Antibody substitutions against a cupin domain protein

This antibody Fv covers a surface made mostly of loops on a cupin domain-containing protein from Actinomycetota. Arginines and glutamates lie there among prolines and a few hydrophobic side chains.

Target sequence: MGPYTIFHAHELDWQPRREGDPRLAAGLADGLTQSRANLFRYPPGAVGRRHVDPIQEEVFVVLAGTLTVHLGEGDAPERHELAAGSVLAVRPGTALQLSNRGEEELRLFIYGAPPERGETTFLPPIG

Starting antibody: VH: QVQLVQSGAEVKKPGASVKVSCKAFGYIFIKHSLHWVRQAPGQGLEWVGWISGSPGVSNYAQKFQGRVTMTRDTSISTAYMELSRLRSDDTAVYYCARGDDENYALDIWGQGTMVTVSS VL: DIQMTQSPSSVSASVGDRVTIACRASESIYDDVNWYQQRPGKAPQLLIYAASNLQSGVPSRFSGSGSGTDFTLTINSLQPEDFATYYCQQSRKSPRTFGGGTKLEIK

All structures and binding effects described here come from computation, not experiment. Numbering runs sequentially along each chain. Antibody residues are marked heavy or light, and all others belong to the target. Each mutant is compared with the reference, the best design up to that point.

1. What do heavy S52N and S54W in CDR-H2 do together with heavy D101Y in CDR-H3? The combination is predicted to be deleterious. In the reference, both serines graze Ile55 and Glu116, and heavy Asp101 forms a salt bridge with Arg36. The mutant cannot be placed reliably, so crowding and lost charge are only possible causes.

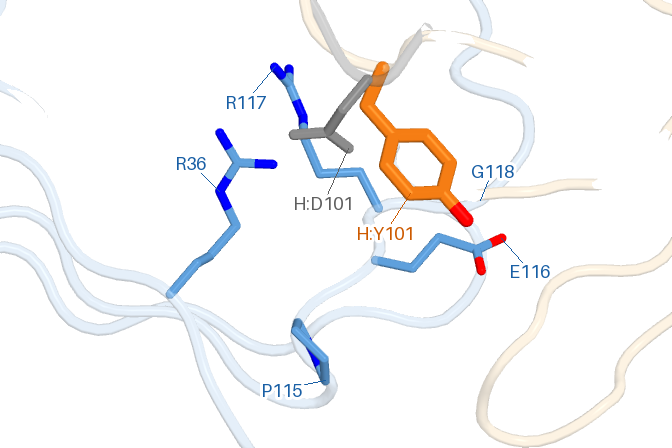
Heavy D101Y overlaid on the reference pose near Arg36 and Arg117, with the old side chain gray, the new one orange and target residues blue. Dashes in these pictures mark polar contacts in a single prediction; a bond that most other predictions lack is treated as absent in the text.

2. How do heavy I28R and I30L in CDR-H1 fare alongside light S94W in CDR-L3? Predicted affinity is lower, and the starting design remains the reference. The isoleucines make little contact, whereas light Ser94 hydrogen-bonds to Glu119. Replacing that hydroxyl with a bulky ring may be costly, but the pose is uncertain and no substitution is isolated.

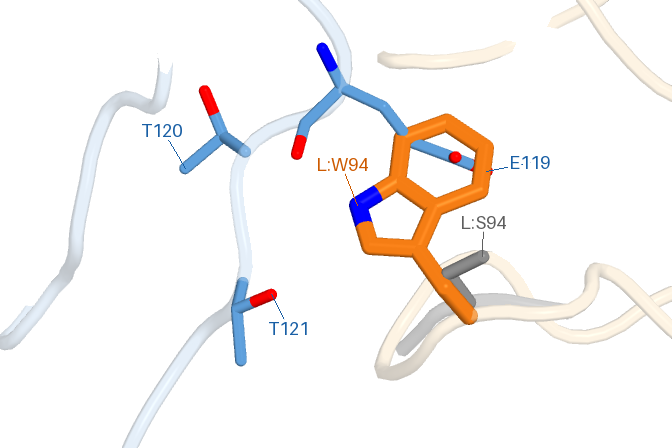
Light S94W overlaid on the reference pose beside Glu119, Thr120 and Thr121.

3. What follows from light N53T in CDR-L2? It is predicted to be beneficial and is carried forward. The asparagine hydrogen-bonds to the Glu19 backbone, while threonine finds no lasting partner. Heavy Trp47 and light Arg96 also lose their packing against Glu119, so the contacts do not explain the gain.

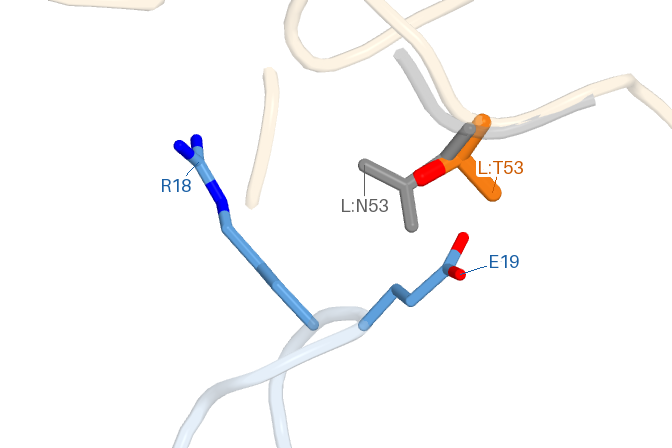
Light N53T beside Arg18 and Glu19.

4. How does light A50Y in CDR-L2 affect the complex? It is predicted to destabilize it severely. The alanine's methyl group rests against Arg18. The mutant has no dependable pose, but a plausible reading is that an aromatic ring needs more room than this spot offers.

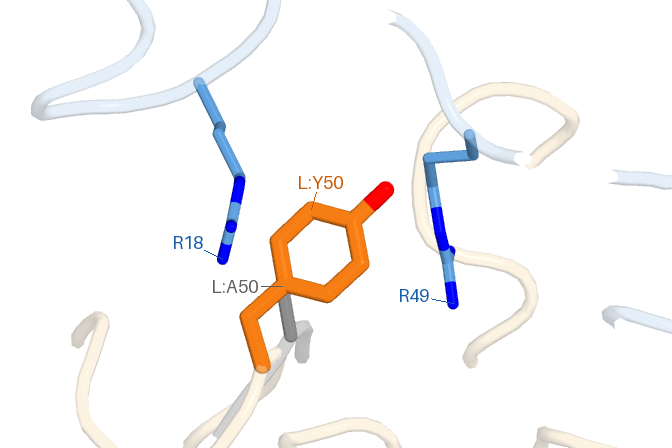
Light A50Y with Arg18 and Arg49.

5. What happens when heavy E102D shortens an acidic side chain in CDR-H3? Predicted affinity is much lower. The glutamate forms a salt bridge with Arg17. Aspartate keeps the charge with one methylene less, which may alter how the loop sits, though the modelled complex is too uncertain to show this.

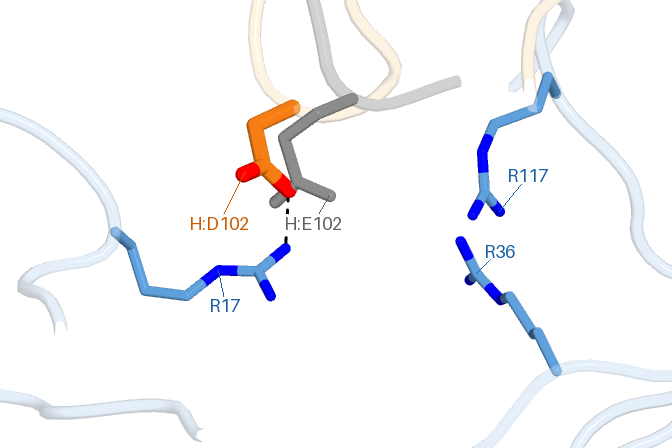
Heavy E102D with Arg17, Arg36 and Arg117.

6. What is the effect of heavy G53P in CDR-H2? It is predicted to stabilize the complex and joins the reference. Proline, which has no amide hydrogen, gives up glycine's backbone hydrogen bond to Glu116. Heavy Ser52 now bonds to Glu116, heavy Tyr104 bonds to Arg117, and heavy Ile30 meets Pro115, although other hydrogen bonds disappear, including heavy Ser33 to Glu116. A stiffer loop may favor this arrangement.

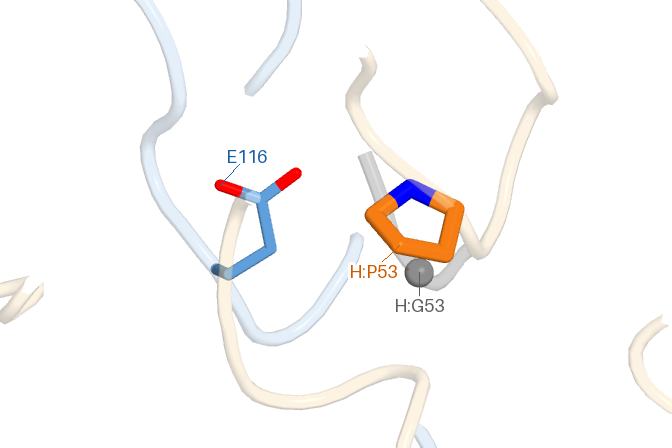
Heavy G53P next to Glu116.

7. What comes of heavy Y104N in CDR-H3? The substitution is predicted to be neutral, and the reference keeps tyrosine. That residue hydrogen-bonds to Arg117 and Thr120 and lies against Thr120 and Phe122. Asparagine makes only a hydrogen bond to the Thr120 backbone, which perhaps offsets the loss of the ring.

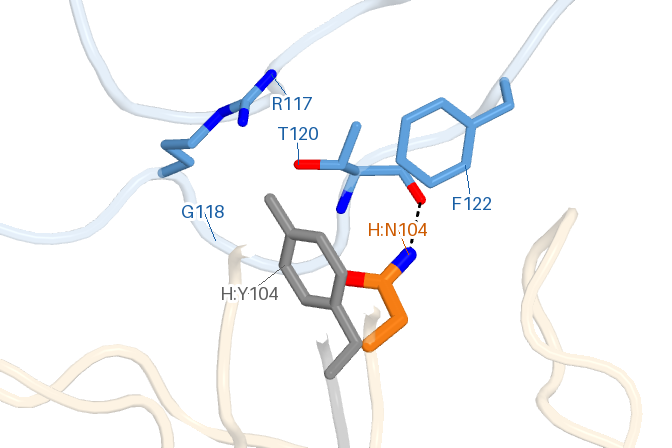
Heavy Y104N among Arg117, Thr120 and Phe122.

8. How does heavy E102D behave with heavy Pro53 in place? It is again predicted to be strongly deleterious. Aspartate retains the salt bridge to Arg17 and adds one to Arg117, but heavy Asp101 loses its bridge to Arg36 and heavy Tyr104 its bond to Arg117. The new pairing appears to cost its neighbors more than it returns.

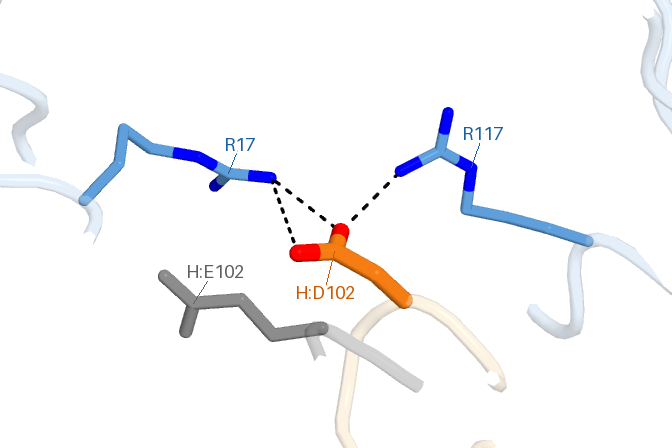
Heavy E102D with Arg17 and Arg117.

9. What does heavy K31F do in CDR-H1? Predicted affinity falls sharply. Lysine hydrogen-bonds to the backbone of Ala29 and Leu32, near the end of a helix, and leans on Thr33 and Pro115. A phenyl ring cannot donate those bonds, a likely reason for the loss, although the mutant's placement is unresolved.

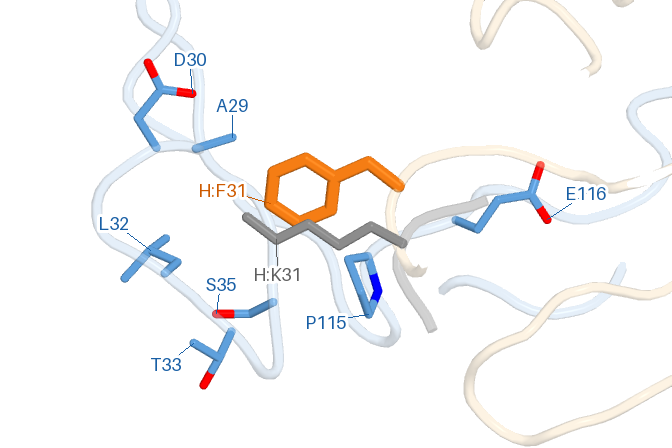
Heavy K31F near Ala29, Leu32, Thr33 and Pro115.

10. What if heavy G99Q and E102D in CDR-H3 are combined with the reversal light T53N? Together they are predicted to be beneficial, and all three are kept. Heavy Gln99 hydrogen-bonds to the Gly118 backbone, where glycine had no steady partner. Heavy Asp102 bridges to Arg36 as well as Arg17, and light Asn53 regains the Glu19 backbone. The aspartate's effect seems to depend on its company, and no single substitution can take the credit.

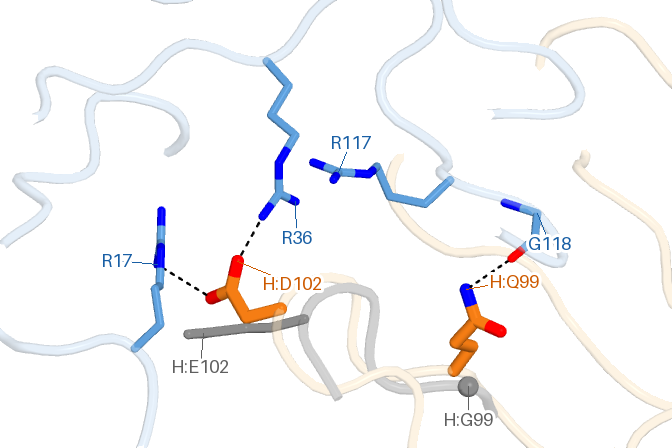
Heavy E102D and G99Q with Arg17, Arg36, Arg117 and Gly118.

11. How does the interface respond to heavy D101W in CDR-H3? Tryptophan is predicted to destabilize the complex greatly. The aspartate sits against Arg117 in the reference, whereas the indole settles on Arg36 and Pro115. Heavy Ser52, Pro53 and Ser54 each lose a contact with Glu116, suggesting that the added bulk disturbs the fit of CDR-H2.

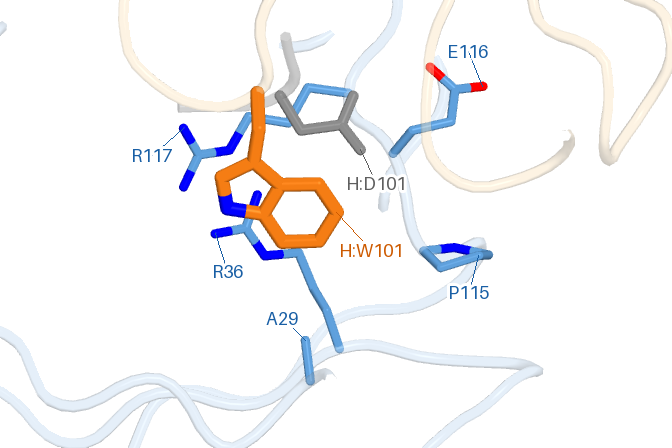
Heavy D101W near Arg36, Pro115, Glu116 and Arg117.

12. And heavy D101N at the same position? Predicted affinity is higher, making this mutant the reference. Asparagine stays against Arg117 and hydrogen-bonds to that residue's backbone, while its own backbone bonds to Arg36. Heavy Ile28 also reaches Thr33. The amide probably helps by supplying a donor without adding bulk.

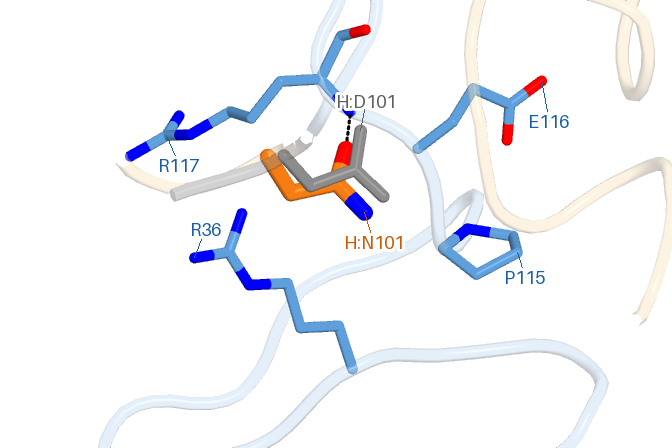
Heavy D101N near Arg36, Pro115, Glu116 and Arg117.

13. What does the extra methyl group of heavy S54T do in CDR-H2? It is predicted to be deleterious. Threonine preserves serine's packing against Pro114 and its hydrogen bonds to Glu116. Heavy Ile30 slips away from Pro115, but the contacts otherwise offer little explanation.

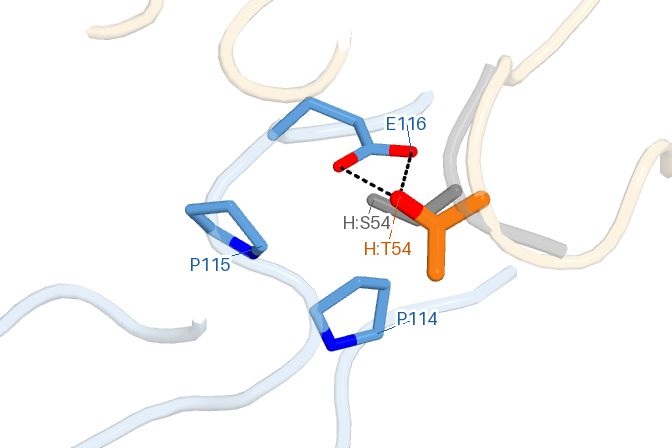
Heavy S54T beside Pro114, Pro115 and Glu116.

14. How does heavy S33R in CDR-H1 fare? Its predicted affinity is far lower. Serine hydrogen-bonds to the Arg117 backbone, and the mutant yields no trustworthy pose. A long, positively charged side chain may fit poorly so close to the target's main chain.

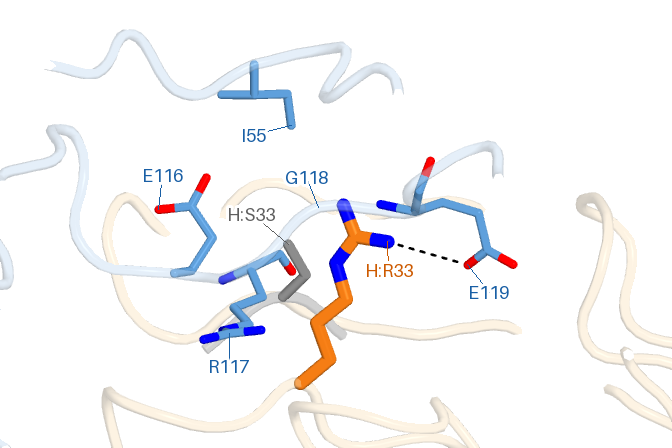
Heavy S33R with Ile55 and the stretch from Glu116 to Glu119.

15. What results from light R96H in CDR-L3? This substitution is predicted to be highly deleterious. Arginine hydrogen-bonds to the Thr120 backbone, while histidine, presumably too short, only brushes Glu119. Heavy Ser33 also loses its bond to Arg117, and new contacts from heavy Asn59 and Tyr104 apparently do not compensate.

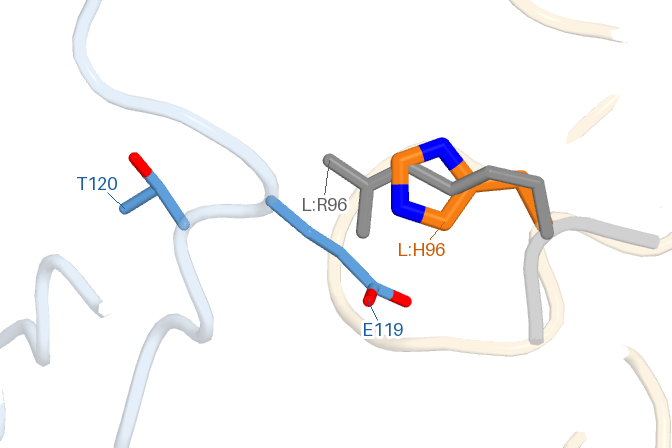
Light R96H beside Glu119 and Thr120.

16. What does heavy P55K change in CDR-H2? It is predicted to stabilize the complex and is retained. Proline only skims Ile55, Pro114 and Glu116, whereas lysine packs against Pro114. Heavy Ser52 loses its packing with Glu116. No new salt bridge appears, so the benefit may come from lysine's aliphatic stem.

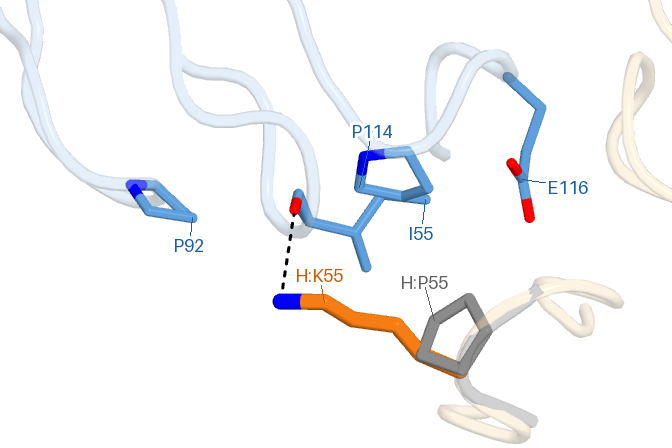
Heavy P55K near Ile55, Pro114 and Glu116.

The best design overall is this last mutant, with far higher predicted affinity than the start and a confidently modelled interface. It carries heavy G53P, P55K, G99Q, D101N and E102D, with the light chain as it began.

Final antibody: VH: QVQLVQSGAEVKKPGASVKVSCKAFGYIFIKHSLHWVRQAPGQGLEWVGWISPSKGVSNYAQKFQGRVTMTRDTSISTAYMELSRLRSDDTAVYYCARQDNDNYALDIWGQGTMVTVSS VL: DIQMTQSPSSVSASVGDRVTIACRASESIYDDVNWYQQRPGKAPQLLIYAASNLQSGVPSRFSGSGSGTDFTLTINSLQPEDFATYYCQQSRKSPRTFGGGTKLEIK

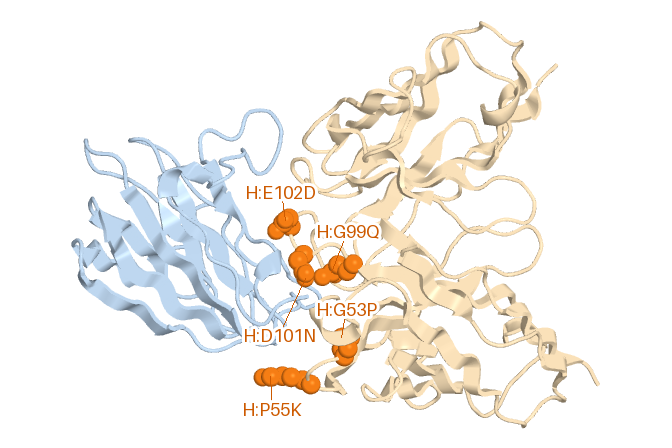
The final complex, with the target pale blue, the antibody pale orange and side chains that differ from the start as orange spheres.

What does this target want from a binder? The predictions favor a close, hydrogen-bonded fit along its loop from Pro114 to Pro125. Small hydroxyl side chains at heavy 52 and 54 and light 94 meet Glu116 and Glu119. Heavy Ser33, Gln99 and Asn101 and light Arg92 and Arg96 bond to the loop's backbone. Heavy Trp50, Pro53, Lys55 and Tyr104 supply packing, though asparagine does about as well at heavy 104.

Around that loop, the models favor lysine at heavy 31 for the backbone of Ala29 and Leu32, and they pair the target's arginines with acids: light Asp31 with Arg18, light Asp32 with Arg49, and heavy Asp102 with Arg17 and Arg36. That last aspartate is favored only in the combination with heavy Gln99 and light Asn53.

The predictions argue against aromatic rings at heavy 31, heavy 101 and light 50, arginine at heavy 33, histidine at light 96, and even the modest step from serine to threonine at heavy 54.